Side-chain recognition between a minibinder and CheD

A surface made largely of loops poses a double chemical problem: its exposed backbone groups need hydrogen-bond partners, while its nonpolar side chains need shelter from water. The site studied here was such a surface, with charged residues among the nonpolar ones. It belonged to CheD, a probable chemoreceptor glutamine deamidase from Alishewanella.

Target sequence: MNKNVFLKPGEWFFGKGQGKVSTILGSCVSVVLWHPEKHVLGVSHILLPNHQQSAMPLSCVKKSDLNGRFADDLMKIFQLEIALFGIKASEFKAYLIGGGNMFPHAQKAPGIGEKNIERCLSLLGALNIPVQSTDVGGPLYRRLTVDIASGHFSIEQSEVNRFELLFA

Starting binder, 88 residues: MSRVERAIRRFVRAAARLARSRRVKALILELPEGEYNAISPSELPPNISPEELERFLVRLYRRMGLERVEVLFEDGTEVEVDLREVER

All structures and binding outcomes described here came from computational prediction, and none was measured. The starting binder laid its second strand against target Ser27 and its second helix against target Phe163, Leu166 and Phe167. Each design was made from, and compared with, the best binder so far, called the baseline. Edits always refer to the binder.

Design 1. With E33D+E43H, affinity for the target was predicted to decrease, and the baseline stood. Both positions lay in binder loops. Glu33 had formed a salt bridge with target Arg143, which the shorter aspartate only grazed. His43 still rested on target Phe103 and Gly111 and added Lys108, but hydrogen-bonded to the backbone of Ala109 and Gly111 instead of Ile112. Either the lost ion pair or the shifted bonding could have been responsible.

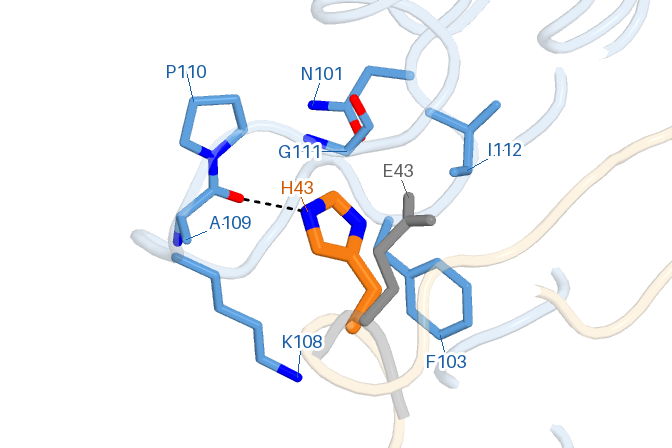
E43H beside target Phe103, Lys108, Ala109, Gly111 and Ile112, with the old side chain gray, the new one orange and target residues blue. Dashes in these pictures mark polar contacts in a single prediction; the text follows the consensus of the predictions, so the two can differ.

Design 2. Following E43M+E52Q, the binder was expected to bind more weakly, and neither edit was kept. Methionine preserved the packing of position 43 on target Phe103 and Gly111, but could not replace the carboxylate's hydrogen bond to the Ile112 backbone. In the binder's second helix, Glu52 had only brushed target Phe167, and glutamine made no lasting contact. The missing hydrogen bond seemed the likelier cause.

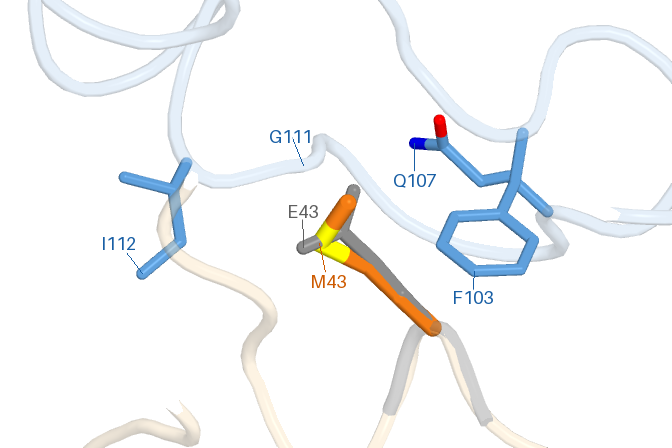
E43M with target Phe103, Gln107, Gly111 and Ile112.

Design 3. For K25E+I39F, the computed result was a loss of binding relative to the baseline, which was retained. On the binder's first strand, position 25 exchanged a hydrogen bond to the target Asn50 backbone for one to His51. On the second, Phe39 added target Met102 to the Phe103 and Phe163 that isoleucine had touched. Contacts shifted elsewhere too, with binder Leu44 moving from target Phe167 to Phe103. The larger ring may have crowded an already occupied patch.

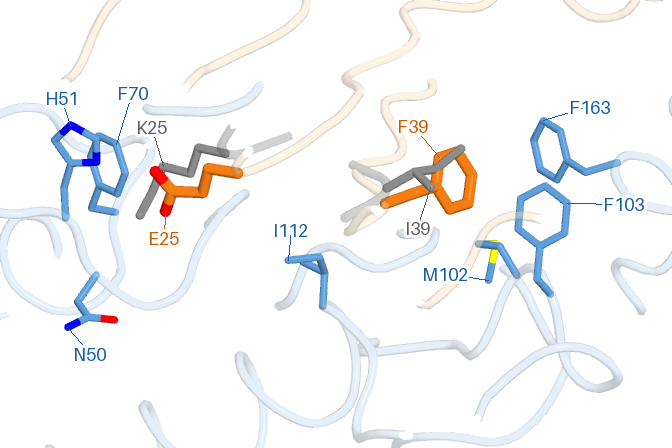
I39F and K25E with target Asn50, His51, Met102, Phe103 and Phe163.

Design 4. In predicted binding, the N37M+E52L variant was impaired, and it was dropped. Binder Asn37, on the second strand, had hydrogen-bonded to the target Ser27 backbone while lying against Met102 and Phe163. Methionine added Phe103 but surrendered the bond, and binder Leu29 and Ile39 lost touch with target Phe163. Leu52 found no stable partner. Extra nonpolar contact apparently did not repay these losses.

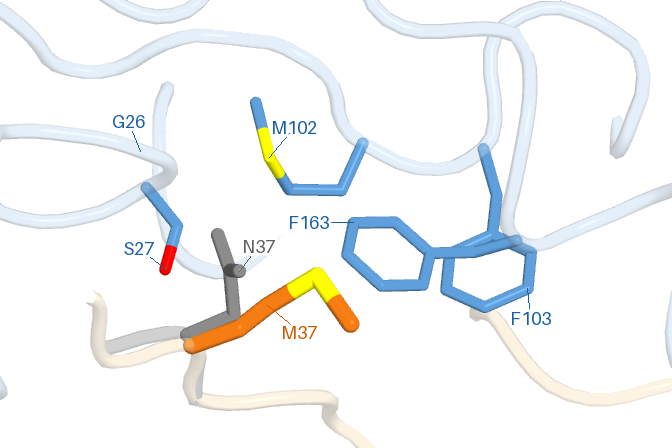
N37M with target Ser27, Met102, Phe103 and Phe163.

Design 5. E35I was a predicted gain for binding and became the new baseline. On the binder's second strand, Glu35 had lain against target Ile24, placing a charge beside a hydrocarbon side chain. Isoleucine kept that contact and also reached target Tyr141. A branched, nonpolar residue suits a strand and is cheaper to remove from water, which plausibly explained the gain, even though binder Leu29 and Ile39 parted from target Phe163.

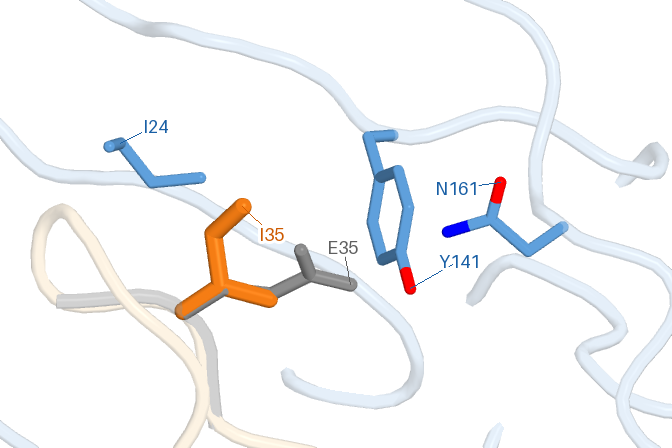
E35I with target Ile24, Tyr141 and Asn161.

Design 6. With S40P+L72F, modelled affinity fell sharply, and the baseline was unchanged. Proline at binder loop position 40 touched target Ile112 as serine had, while Phe72 on the third strand pressed against target Leu48 and Phe70, which leucine had scarcely reached. However, binder Ala38 lost target Ile112, and binder Arg59 no longer lay against target Leu166. Backbone restriction by proline or the ring's bulk may have disturbed the fit.

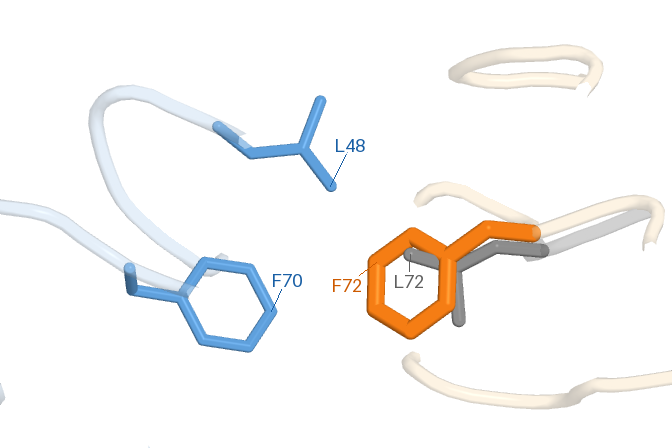
L72F with target Leu48 and Phe70.

Design 7. Following E33N+A38S, predicted binding was weaker, and both edits were discarded. Binder Glu33 touched the target only lightly in this baseline, as did asparagine. Ser38, on the second strand, kept alanine's backbone bond to target Ser27 and its packing on Leu47 and Ile112, and added a hydrogen bond to the Leu47 backbone. Yet binder Asn37 lost its own bond to target Ser27. A hydroxyl may have cost more to bury here than its bond returned.

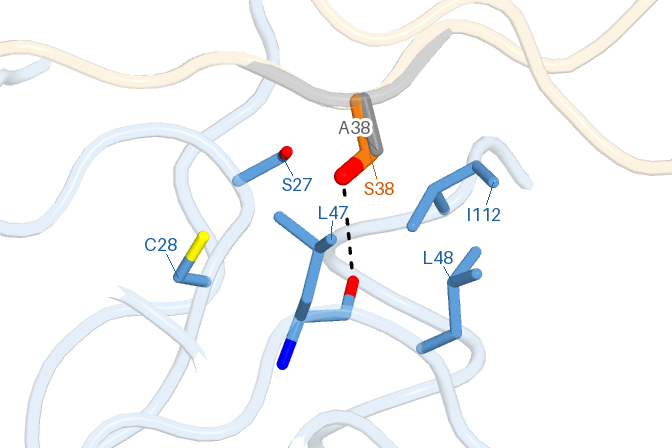
A38S with target Ser27, Leu47 and Ile112.

Design 8. For E33Q, computed binding was about level with the baseline, so the glutamate stayed. It had been grazing target Phe6, Ile24 and Arg143, whereas glutamine grazed only Ile24. With no salt bridge present in this baseline, removing the charge evidently cost little.

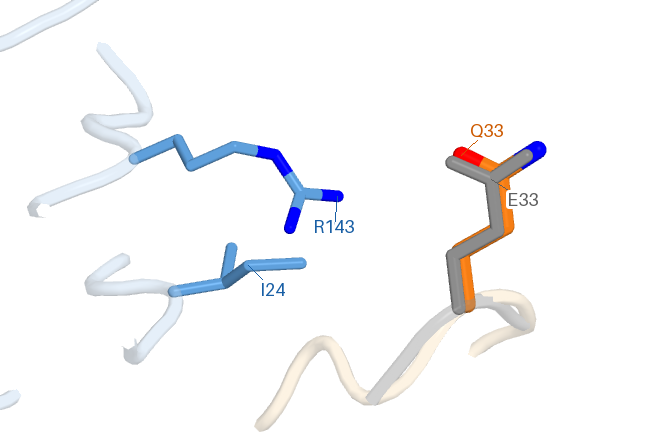
E33Q with target Ile24 and Arg143.

Design 9. In predicted binding, R23F+A26Q was severely impaired, and it was set aside. Neither arginine nor phenylalanine at binder loop position 23 held a contact with the target. On the first strand, Ala26 had just reached target Leu48, whereas glutamine lay against both Leu48 and Ile112. Binder Tyr36 gained a backbone bond to target Ser27, but binder Ala38 lost target Leu47. A polar amide between aliphatic side chains may have been unfavorable, although the contacts did not explain so large a decline.

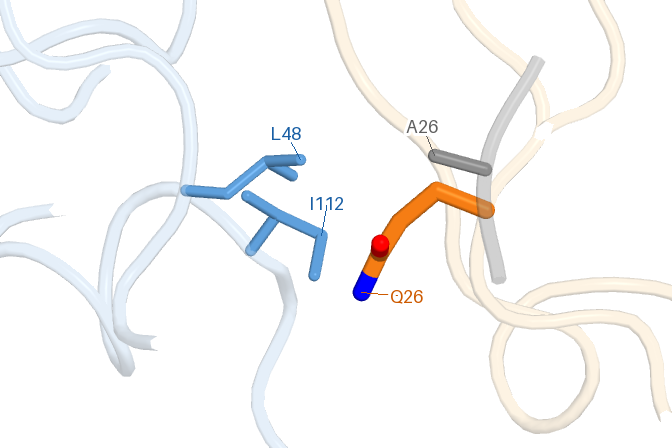
A26Q with target Leu48 and Ile112.

Design 10. A38S+R63H was a predicted loss for binding and was not carried forward. Binder Ser38 again bonded to the target Leu47 backbone, this time losing its packing on that residue. In the second helix, Arg63 had lain along target Leu166, but the shorter histidine made no persistent contact, and binder Arg59 lost a bond to the target Ala168 backbone. Serine had now appeared in two designs predicted to be weaker, though never alone.

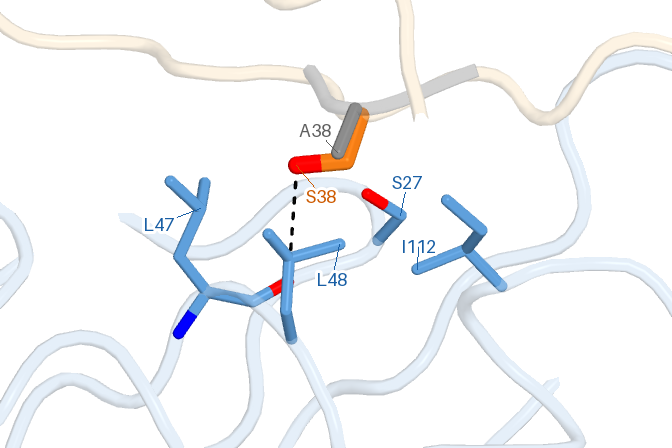
A38S with target Ser27, Leu47, Leu48 and Ile112.

Design 11. With Y36F+E74W, affinity was expected to increase, and this design became the baseline. On the binder's second strand, Phe36 kept tyrosine's contact with target Pro9 and gained a backbone-to-backbone bond with Ser27. In a binder loop, Trp74 bonded through its backbone to target Gln52, which glutamate had merely skimmed. Binder Asn37 switched its bond from the target Ser27 backbone to that of Met102, and binder Ile35 also reached Met102. Both new bonds at the edited positions used main-chain atoms, suggesting a better seating of the binder that could not be credited to either edit alone.

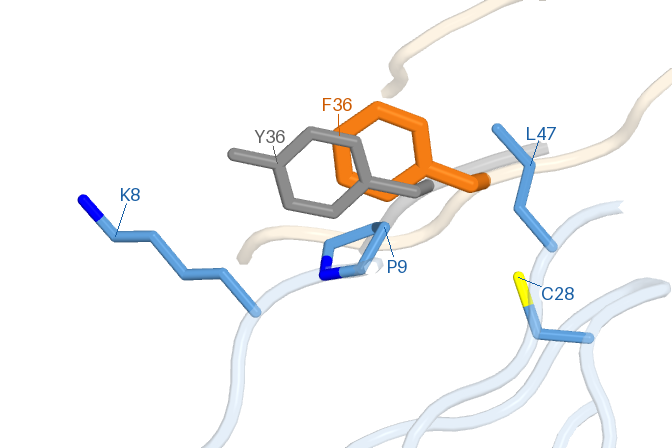
Y36F with target Lys8, Pro9, Cys28 and Leu47.

Design 12. Following E70Y, the binder was predicted to bind about as strongly as before, and the edit was not adopted. Glu70 on the binder's third strand had formed a salt bridge with target Arg69, while tyrosine made no lasting contact. The ion pair was probably worth little, as is common when water competes for both charges.

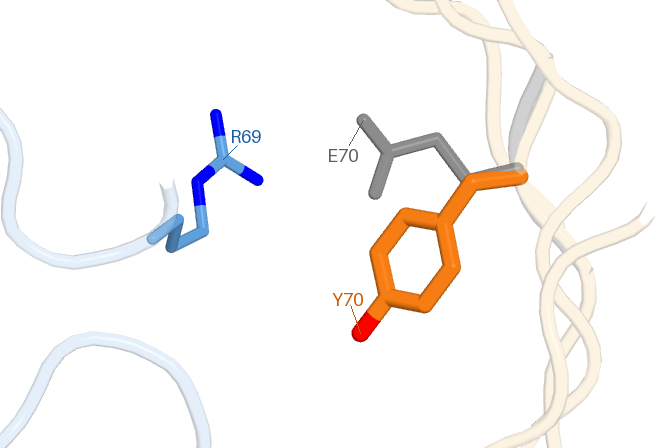
E70Y with target Arg69.

Design 13. For L53R, the modelled result was near parity, leaving the baseline in place. Leu53 in the binder's second helix had only brushed target Phe167, and arginine held no contact. The position seemed peripheral enough to tolerate a charge.

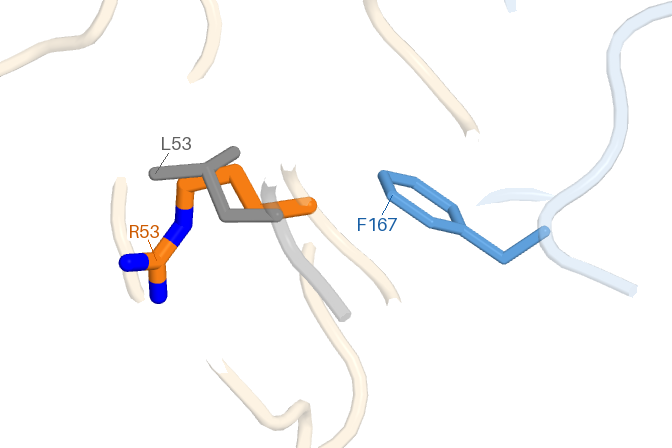
L53R with target Phe167.

Design 14. In predicted binding, E33I+L44K was greatly impaired, and it was rejected. In this baseline, binder Glu33 again paired with target Arg143, and binder Leu44, also in a loop, rested on target Phe167. The variant could not be placed on the target with confidence, so its contacts were unknown. Since position 33 had earlier tolerated losing its charge, replacing the nonpolar partner of Phe167 with lysine was the stronger suspect, though unproven.

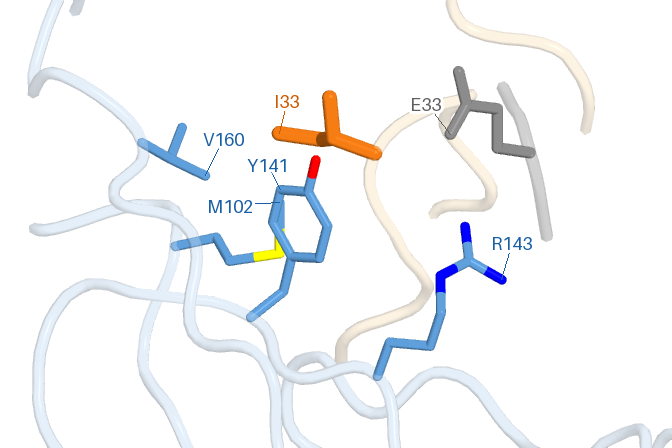
E33I, laid onto the earlier design's pose, with target Met102, Tyr141, Arg143 and Val160.

Design 15. L60V+M64G was a computed gain for binding and became the baseline. In the binder's second helix, Leu60 had touched target Phe103, and the smaller valine touched both Phe103 and Phe163. Met64, in the following loop, had covered both rings, whereas glycine barely met target Arg162 and Phe163. Meanwhile binder Leu31 gained target Phe163, and binder Ile39 and Phe56 gained Phe103. Together, the smaller residues may have let the aromatic rings settle more deeply into the binder.

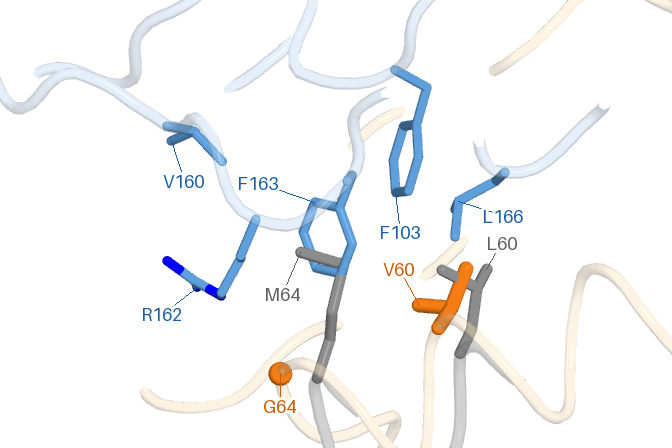
L60V and M64G with target Phe103, Arg162, Phe163 and Leu166.

Design 16. With S40R+E43D, affinity was predicted to drop, and the baseline held. Binder Arg40 kept serine's contact with target Ile112 but brought its positive charge close to target Lys115. Binder Glu43 had hydrogen-bonded to target His105 and the Ile112 backbone, whereas aspartate only skimmed that region. Binder Arg63 also lost its bonds to the backbone of target Arg162 and Glu164. Charge repulsion and insufficient reach were both plausible causes.

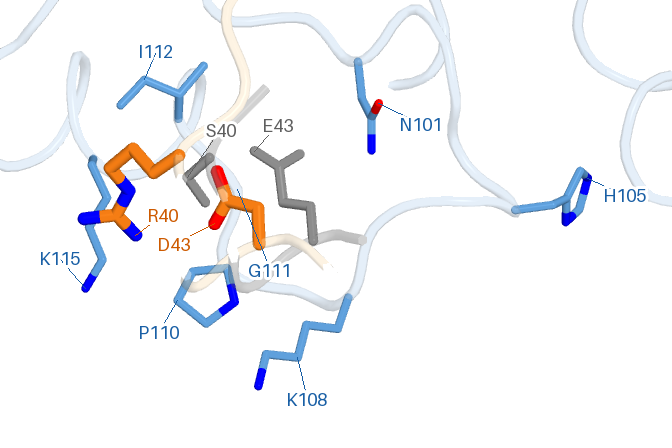
E43D and S40R with target His105, Gly111, Ile112 and Lys115.

Design 17. Following K25E, expected binding was essentially unchanged, and the lysine was retained. Binder Lys25 had bonded to the target Asn50 backbone, while glutamate lightly touched Leu48, Asn50 and Phe70. The bond thus appeared dispensable. This pointed to I39F as the liability in design 3, although the baseline had since changed.

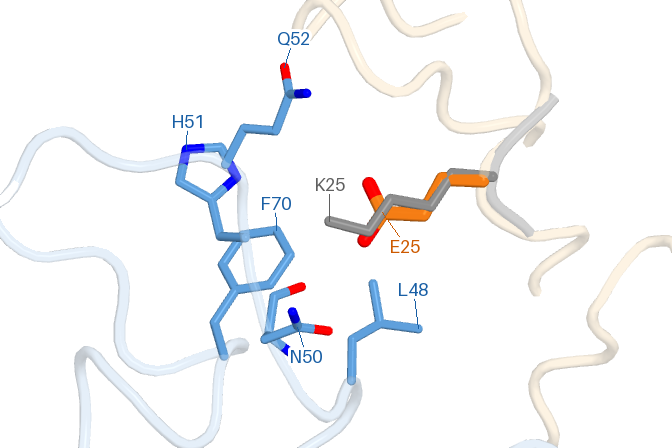
K25E with target Leu48, Asn50 and Phe70.

Design 18. For I35L+N37K, the prediction was a large loss of binding, and the baseline remained. Binder Leu35 kept target Ile24 and Tyr141 but lost Met102. Binder Lys37 gave up asparagine's bond to the target Met102 backbone and placed a charged side chain against Met102 and Phe163. The backbone bond between binder Phe36 and target Ser27 also vanished. The second strand had probably been unseated, by one edit or both.

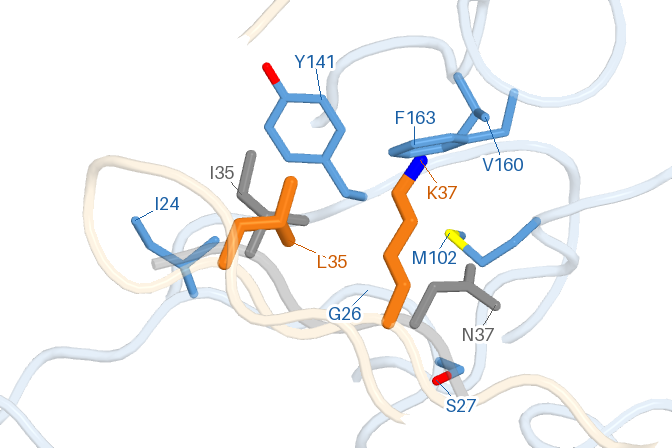
N37K and I35L with target Ile24, Ser27, Met102, Tyr141 and Phe163.

The best binder was design 15, carrying E35I+Y36F+L60V+M64G+E74W. It was predicted to bind far better than the starting binder, with a confidently modelled interface.

Final sequence: MSRVERAIRRFVRAAARLARSRRVKALILELPEGIFNAISPSELPPNISPEELERFLVRVYRRGGLERVEVLFWDGTEVEVDLREVER

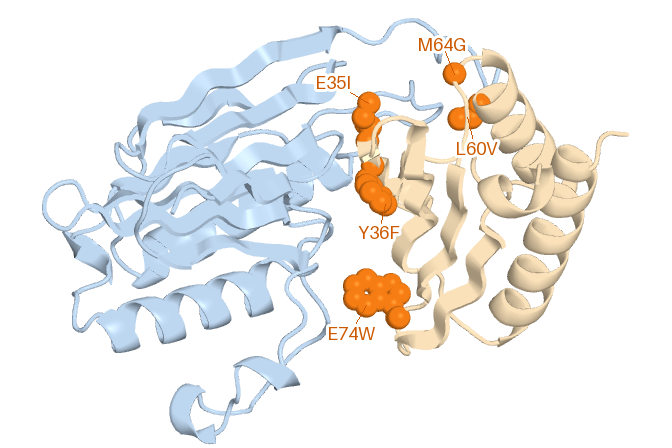
The final complex, with the target pale blue, the binder pale orange and side chains that differ from the start as orange spheres.

For this target, the predictions favored a binder strand held to target Ser27 by the backbones of positions 36 and 38. Along it, they favored isoleucine at 35 against target Ile24, Met102 and Tyr141, phenylalanine at 36 against Pro9, a small neutral amide at 37 bonding to the Met102 backbone, and alanine at 38 beside Ile112. Only the benefit of Ile35 was shown by a single edit.

The target's Phe103, Phe163, Leu166 and Phe167 were best met by nonpolar binder residues at 29, 31, 39, 44, 45, 56 and 60, with room left by the Val60 and Gly64 pair. Long polar side chains completed the modelled interface: binder Glu43 reached target His105 and the Ile112 backbone, and binder Arg59 and Arg63 bonded to the target backbone from Arg162 to Leu166. Binder positions 25, 33, 53 and 70 each tolerated a change of charge.

The predictions disfavored designs that put lysine against the nonpolar patch, placed a positive charge near target Lys115, added bulk at binder positions 26, 39 or 72, or replaced Asn37, Ala38 or Glu43, although each of these warnings came from paired edits.